Designing an antibody Fv against a FeoA family protein

The target is a FeoA family protein from Planctomycetaceae: MNASLNDLRPGESAVITEIEGTDAISVRLMELGLFEGETIAMRGAAPLGDPREFLIGGTRVSLRRNESARVQIRRDA

The starting heavy and light chains, each numbered sequentially: VH: QVQLQESGPGLVKPSETLSLTCAVSGHSISSRYYWGWIRQPPGRGLEWIGSINHSGSTYTNPSLKSRATISVDTSKNQFSLKLNSVTAADTAVYYCARDKRSLRKIDYWGQGTLVTVSS VL: DIQLTQSPSFLSASVGDRVTIICRASQGSSLLSAWYQQKPGKAPKLLIYAVSRLHSGVPSRFSGSGSGTEFTLTISSLQPEDFATYYCQQFYNDLFTFGQGTKVEIK

Folding the sequences together gives this model.
Amino acid sequence: MNASLNDLRPGESAVITEIEGTDAISVRLMELGLFEGETIAMRGAAPLGDPREFLIGGTRVSLRRNESARVQIRRDA
Amino acid sequence: QVQLQESGPGLVKPSETLSLTCAVSGHSISSRYYWGWIRQPPGRGLEWIGSINHSGSTYTNPSLKSRATISVDTSKNQFSLKLNSVTAADTAVYYCARDKRSLRKIDYWGQGTLVTVSS
Amino acid sequence: DIQLTQSPSFLSASVGDRVTIICRASQGSSLLSAWYQQKPGKAPKLLIYAVSRLHSGVPSRFSGSGSGTEFTLTISSLQPEDFATYYCQQFYNDLFTFGQGTKVEIK
């Protein structure tokens, strides 16, 4: 099942399988520590629903939907 | 295991077309990878030529774009390079490789094939 | 287009030495960088990508770091199998660019 990070609900975790694109957004994602093979967890969203907070490698990161849409995941079954 | 194997003529005359094929095994040519060509003149460094995905979308080194054509045949799990109007400067070991550009790396390489441009 | 300059182009070292190779890019970010090892007659082998991430199977004596447009490869204790040529690589505007190489030879 191909899913993006936007599909992850609060309390769920997934493994990153790919980061799409070769532009500034993809560079920013790598700067925040998002790479293939890393486990990422959804924590919640800001009061307006965006940005959303995730946990990766013990670090909290905030991503907007256009950024997290670039992150392909494989959910834990 | 992903394996890549170059094939093609080892000798090409000046002004003719260099033509190489890379057979991919252990992995399907897929939408999330590009497949690339890199060359290395004897005793010199590496030069990326270009890369292609399964749909035919390509990136090509601007220095070679007017002469280089990369193609893919998904039914044979192969991709190819044609380099037109070659000169002695095109003498090199040619590698095919897997281009994981989402991570900015080239992670699997063929063993290389020497192509000599000589009369 | 970017330009990559590796230094040194050549170094002579003994087994057990600490070796550092530097690569400077004219543009781009060190996070877009990788390092390759090439032994005579063989294809290059990926060592490090995304400035500091070890490729699978690469010994931990290899490490990478970088800041701005400069990035380094370090071998903490040189082993006999590490005598090779090392290439840095940058990715910028969808193009791969390689440094000119650093040949590491036994002293």

All structures and binding effects here are predicted by computation, not measured in a laboratory.

Step 1. Problem: Do heavy-chain S102V and light-chain L31R, L32K and D94T help binding, hinder it, or neither? Solution: They are a predicted hindrance, and the complex cannot be modelled reliably. In the parent sequence, S102 in CDR-H3 grazes target E18, I19 and M30. L31 and L32 in CDR-L1 rest against target E31 and V27, and D94 in CDR-L3 hydrogen-bonds to target T22. Charges may suit the leucine sites poorly, but no single mutation can be blamed.

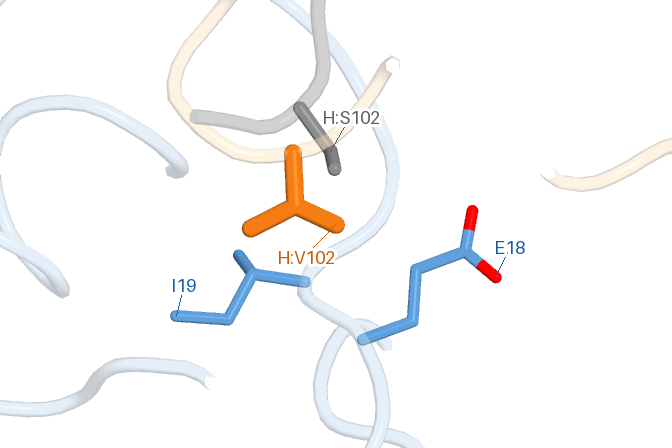
Heavy-chain S102V, overlaid on the parent pose near target E18 and I19, with the old side chain gray, the new one orange and target residues blue. Throughout, dashed lines are the polar contacts of just the one model drawn; some don't hold up in repeat predictions, and the text doesn't count them.

Step 2. Problem: Is light-chain F91N a favourable change? Solution: No, it is predicted to be unfavourable. F91 in CDR-L3 lies against T22 in a target loop, whereas the asparagine variant has no dependable placement. A small polar amide probably cannot replace the ring's broad nonpolar surface.

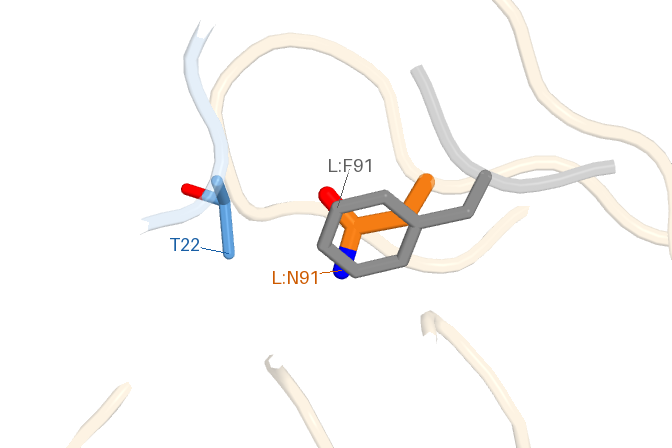
Light-chain F91N beside target T22.

Step 3. Problem: What happens to affinity with heavy-chain R104G? Solution: Predicted affinity falls. R104 in CDR-H3 touches target T22 and hydrogen-bonds to target S26 and the G21 backbone. With glycine, the binding arrangement becomes uncertain, plausibly because the side chain is gone and the loop is more flexible.

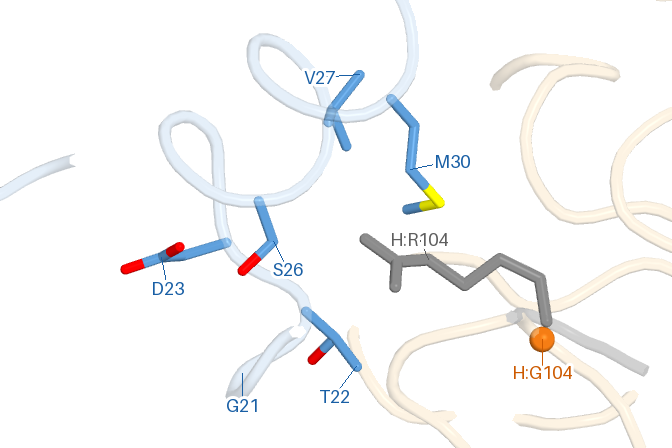
Heavy-chain R104G with target G21, T22, S26 and their neighbours.

Step 4. Problem: How do light-chain L31N, L32Y, A50D and D94G alter the interaction? Solution: The modelled interaction is diminished, with no trustworthy pose. The mutations replace the residues contacting target E31, V27, F35 and T22, respectively. A50D in CDR-L2 puts a negative charge beside a nonpolar ring on an acidic target, which may be costly, although its effect is not isolated.

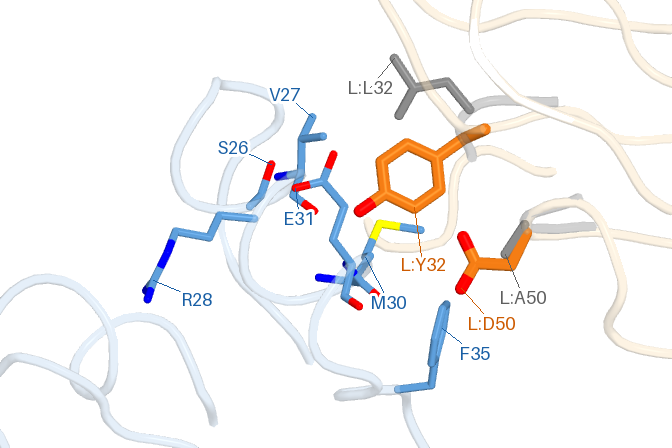
Light-chain L32Y and A50D, overlaid on the parent pose near target V27, M30 and F35.

Step 5. Problem: How is binding affected by light-chain F91T? Solution: Negatively, according to the prediction. The ring that meets target T22 is removed, and no convincing complex emerges. Threonine and asparagine each do worse alone, suggesting that this position needs bulk or nonpolar surface.

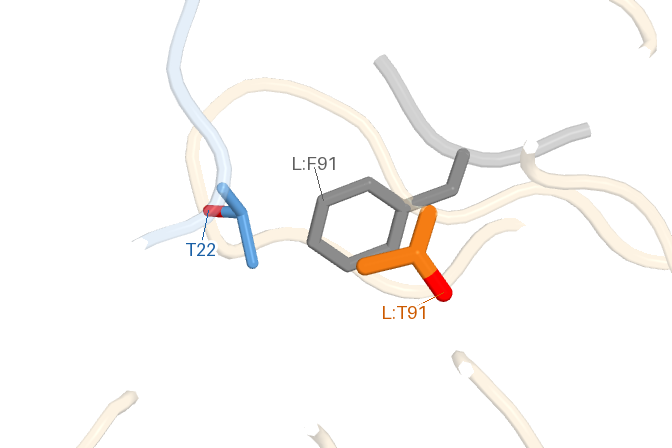
Light-chain F91T beside target T22.

Step 6. Problem: What is the verdict on heavy-chain K100R and R101Y with light-chain L31R and R53F? Solution: They are expected to hinder binding, and the docking is unresolved. In the parent, K100 in CDR-H3 forms a salt bridge with target E36, R101 touches target T22, and L31 touches target E31. R53 in CDR-L2 lies against target F35 and pairs with target E38. Arginine at 100 keeps its charge, but phenylalanine at 53 cannot form a salt bridge, which is one possible cost.

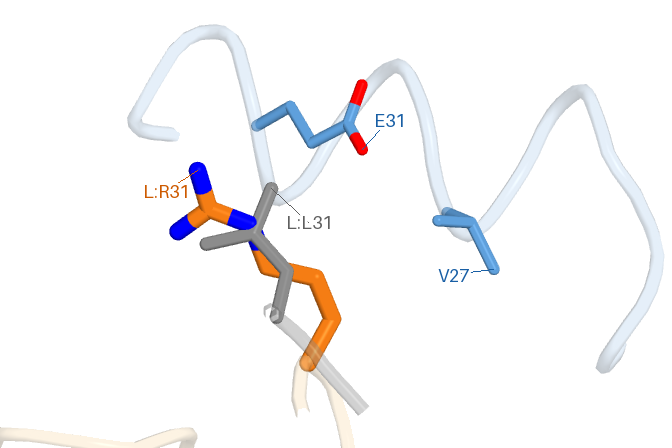
Light-chain L31R near target V27 and E31.

Step 7. Problem: Is light-chain L32G favourable? Solution: It is predicted to be about neutral. The leucine rests on V27 in the target helix, while glycine makes no lasting contact. Heavy-chain R32 also loses touch with target E18. Neither contact seems essential in this design, and the parent sequence stays.

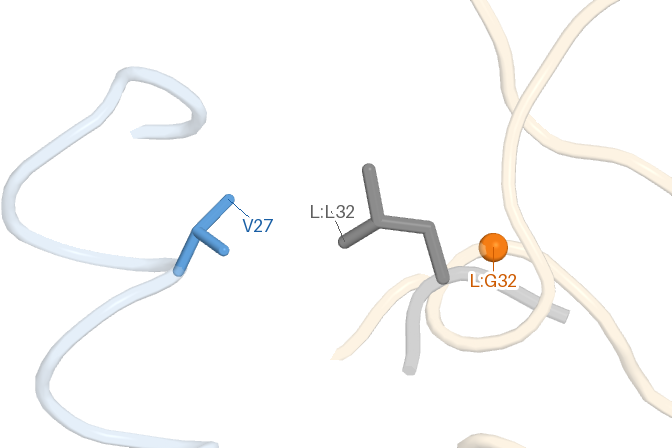
Light-chain L32G beside target V27.

Step 8. Problem: What happens to affinity with light-chain L31H, R53L, F91S and D94S? Solution: Computed affinity drops, and the Fv finds no clear position. The mutations replace the residues meeting target E31, F35 and E38, along with both light-chain partners of target T22. F91S echoes the earlier small polar replacements, though losing the charge at 53 may also matter.

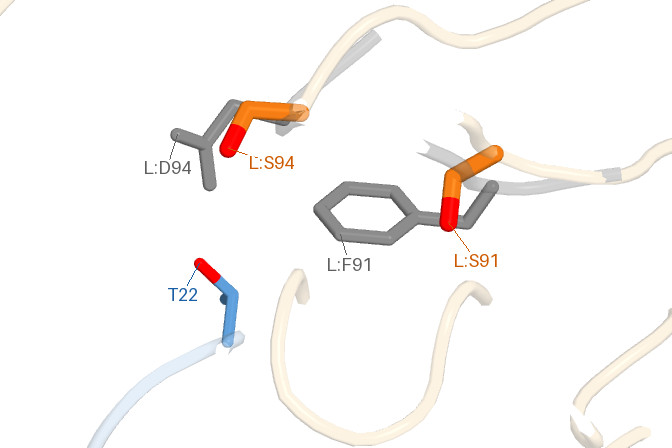
Light-chain D94S and F91S, overlaid on the parent pose near target T22.

Step 9. Problem: How do heavy-chain L103Y and R104S with light-chain L32G and A50G alter the interaction? Solution: They weaken it in the model, leaving the pose in doubt. L103 in CDR-H3 only brushes target M30, F35 and E36. The other mutations shorten side chains that reach target G21, T22, S26, V27 and F35. Shrinking R104 is a reasonable suspect after step 3, so this says little about tyrosine at 103.

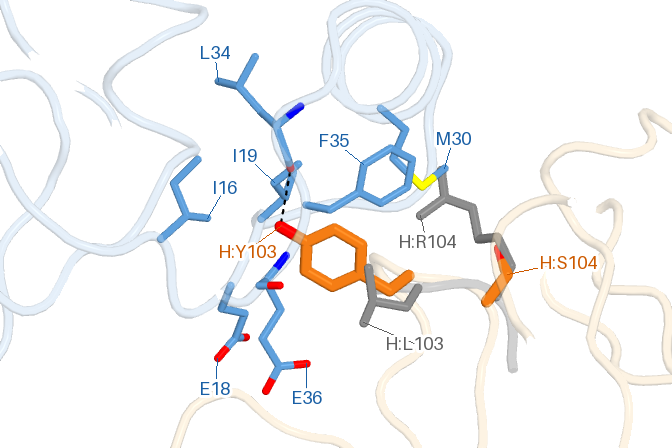
Heavy-chain L103Y and R104S with target residues including E18, M30 and F35.

Step 10. Problem: How is binding affected by heavy-chain R32W and R104W with light-chain L31Q and D94P? Solution: The predicted effect is negative, and the complex is poorly defined. R32 in CDR-H1 gives up its positive charge beside target E18, R104 can no longer make its arginine hydrogen bonds, and L31 beside target E31 turns polar. Proline cannot reproduce the bond from D94 to target T22. These possible costs cannot be separated.

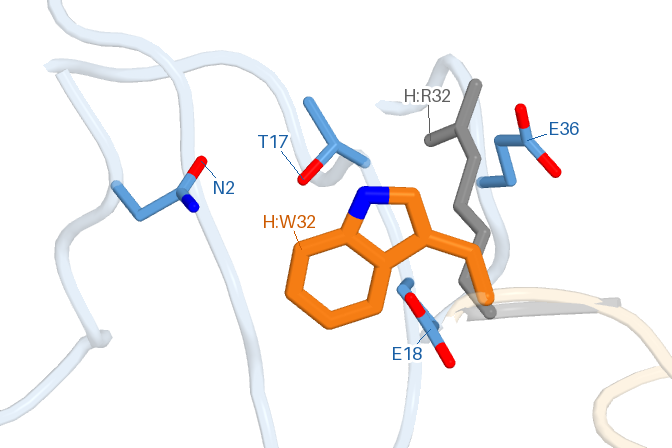
Heavy-chain R32W, overlaid on the parent pose near target T17, E18 and E36.

Step 11. Problem: Is heavy-chain L103W a help, a hindrance, or neither? Solution: It is a large predicted help. Where leucine makes only glancing contact, tryptophan nestles against target I16, E18, I19, M30, L34, F35 and E36 and hydrogen-bonds to E18. Heavy-chain S102 also gains a hydrogen bond to target E18. The indole appears to fill a largely nonpolar site between strand, helix and loop, while its NH suits the acidic edge. This variant becomes the parent sequence.

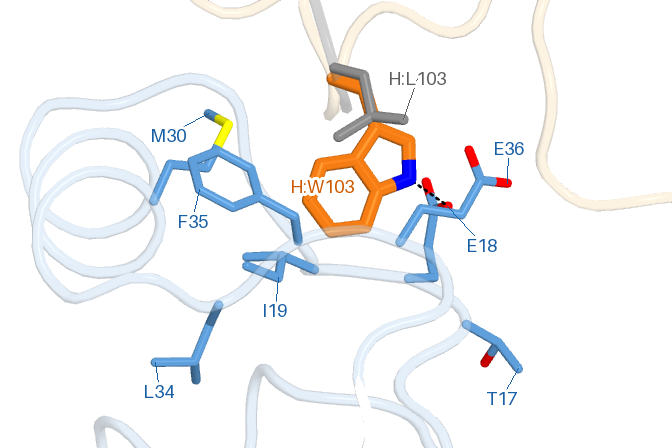
Heavy-chain L103W among target E18, I19, M30, L34, F35 and E36.

Step 12. Problem: Are heavy-chain Y59D, S102N, W103L and R104F favourable together? Solution: No, they are predicted to be strongly unfavourable, with no credible binding mode. Y59 in CDR-H2 has no stable target contact, S102 bonds to target E18, and R104 now meets target T22, S26 and the D23 backbone. W103L undoes the extensive packing just gained, making it the likeliest cause.

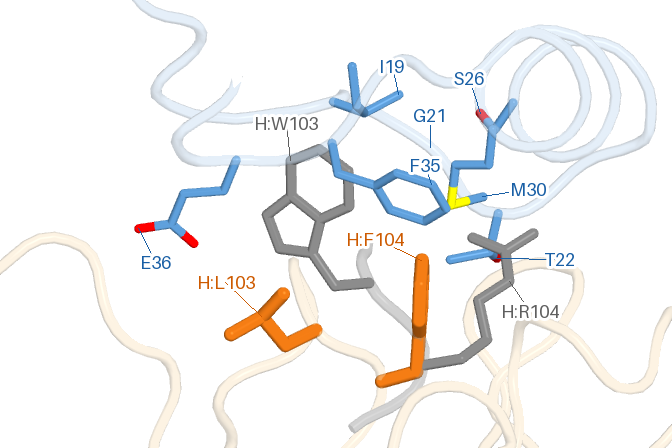
Heavy-chain W103L and R104F with target residues including I19, T22, M30 and F35.

Step 13. Problem: What happens to affinity with heavy-chain Y33H, S102L and K105P and light-chain D94L? Solution: Predicted affinity falls sharply, and no reliable structure results. Y33 in CDR-H1 only skims target E18. The other three mutations remove polar groups: S102 and D94 hydrogen-bond to target E18 and T22, and K105 forms a salt bridge with target E36. Proline may also distort CDR-H3, so keeping W103 is apparently not enough.

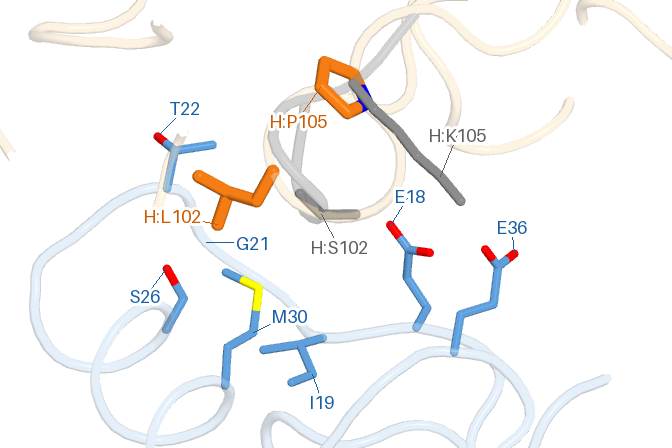
Heavy-chain S102L and K105P, overlaid on the parent pose near target E18, I19 and E36.

Step 14. Problem: How do heavy-chain S102N and light-chain S30L and L31I alter the interaction? Solution: The modelled interaction is enhanced. N102 keeps serine's hydrogen bond to target E18, adds one to the target G21 backbone, and lies against target E18 and I19. In CDR-L1, L30 loses serine's contact with target V27, but I31 meets target V27, M30, E31 and F35, where leucine had no persistent contact in this parent. Heavy-chain W103 releases target L34, and light-chain L32 releases target V27. A longer polar side chain and better helix packing may both contribute. All three mutations enter the parent sequence.

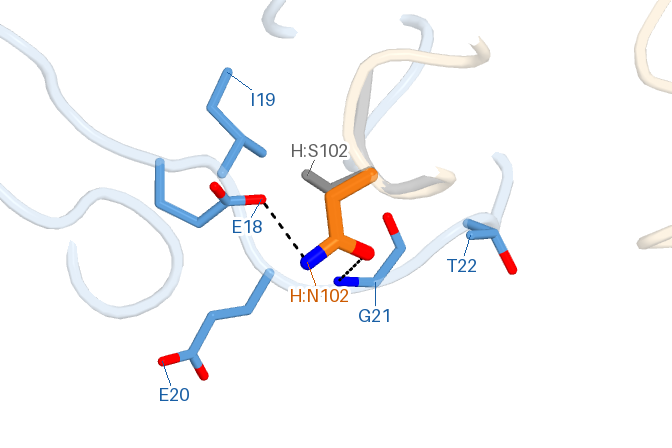
Heavy-chain S102N beside target E18, I19 and G21.

Step 15. Problem: How is binding affected by heavy-chain Y59D and R104F with light-chain S33I and Y49M? Solution: Positively, in the prediction. F104 gives up arginine's hydrogen bonds to target G21 and S26, keeps contact with target T22 and M30, and adds target V27, so nonpolar packing seems able to serve here. M49, in the framework, settles against target F35, which tyrosine only grazes. Heavy-chain position 59 and light-chain position 33 make no steady target contact before or after. Light-chain L30 gains target A24 and V27, heavy-chain N102 shifts its backbone bond from target G21 to I19, and heavy-chain K105 loses its salt bridge. Credit cannot be divided, and all four mutations are carried forward. The parent sequence now holds every mutation from step 12 except W103L, strengthening the case against that reversal.

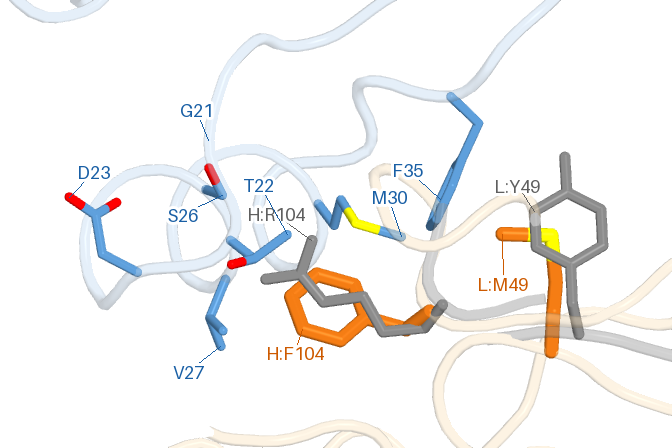
Heavy-chain R104F and light-chain Y49M near target T22, V27, M30 and F35.

Step 16. Problem: What is the verdict on heavy-chain R32W and N102Y with light-chain L30K and L32Y? Solution: They are a major predicted hindrance, and the pose becomes uncertain. In this parent, R32 forms salt bridges with target E18 and E36, and N102 bonds to target E18 and the I19 backbone. L30 covers target D23, A24 and V27, while L32 meets target V27 and M30. Lost charge pairing, crowding by larger rings and a lysine on a nonpolar patch are all plausible causes.

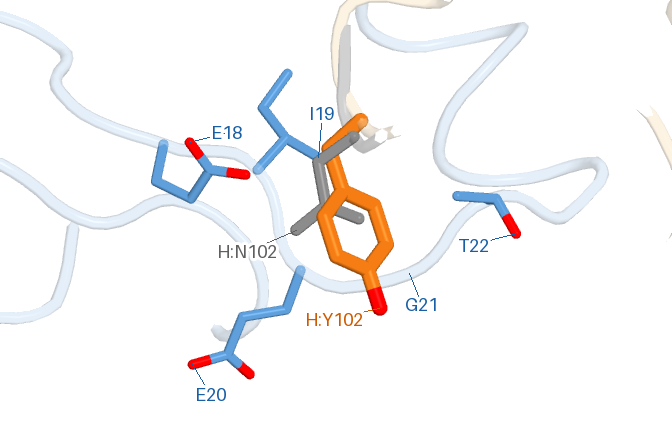
Heavy-chain N102Y, overlaid on the parent pose near target E18, I19 and G21.

The best design comes from step 15. It carries heavy-chain Y59D, S102N, L103W and R104F and light-chain S30L, L31I, S33I and Y49M. It has a confidently modelled interface and is predicted to bind far better than the starting design.

Its sequence is: VH: QVQLQESGPGLVKPSETLSLTCAVSGHSISSRYYWGWIRQPPGRGLEWIGSINHSGSTDTNPSLKSRATISVDTSKNQFSLKLNSVTAADTAVYYCARDKRNWFKIDYWGQGTLVTVSS VL: DIQLTQSPSFLSASVGDRVTIICRASQGSLILIAWYQQKPGKAPKLLIMAVSRLHSGVPSRFSGSGSGTEFTLTISSLQPEDFATYYCQQFYNDLFTFGQGTKVEIK

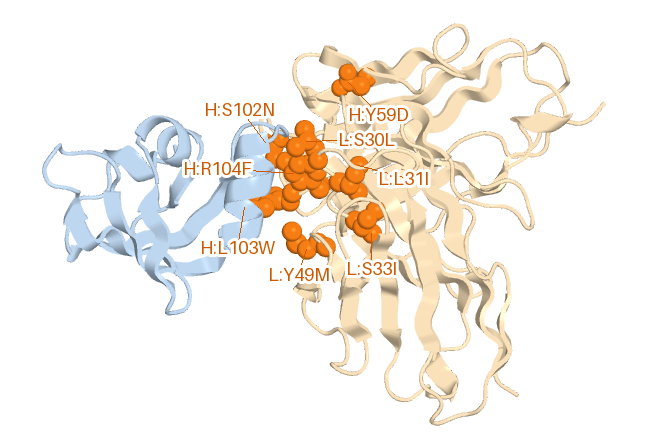
The final complex, with the target pale blue, the binder pale orange and side chains that differ from the start shown as orange spheres.

What does this target want from a binder? The predictions favour, above all, tryptophan at heavy-chain 103, reaching target I16, I19, M30 and F35 and bonding to E18. Beside it, they favour a compact hydrogen-bonding residue at heavy-chain 102 and a substantial side chain at 104, where phenylalanine or arginine can cover target T22. Light-chain F91 supports that same loop.

In the best model, nonpolar light-chain residues meet the target helix from positions 30 and 32 and target F35 from 49 and 50, although L32 is dispensable in the starting design. Positive charges at heavy-chain 32 and 100 and light-chain 53 pair with target E18, E36 and E38.

The clearest changes to avoid are small polar residues at light-chain 91, glycine at heavy-chain 104 and a return to leucine at heavy-chain 103. The predictions also lean against charges in CDR-L1, nonpolar or bulky residues at heavy-chain 102, and removing the arginines at heavy-chain 32 or light-chain 53, but those changes are tested only in combination.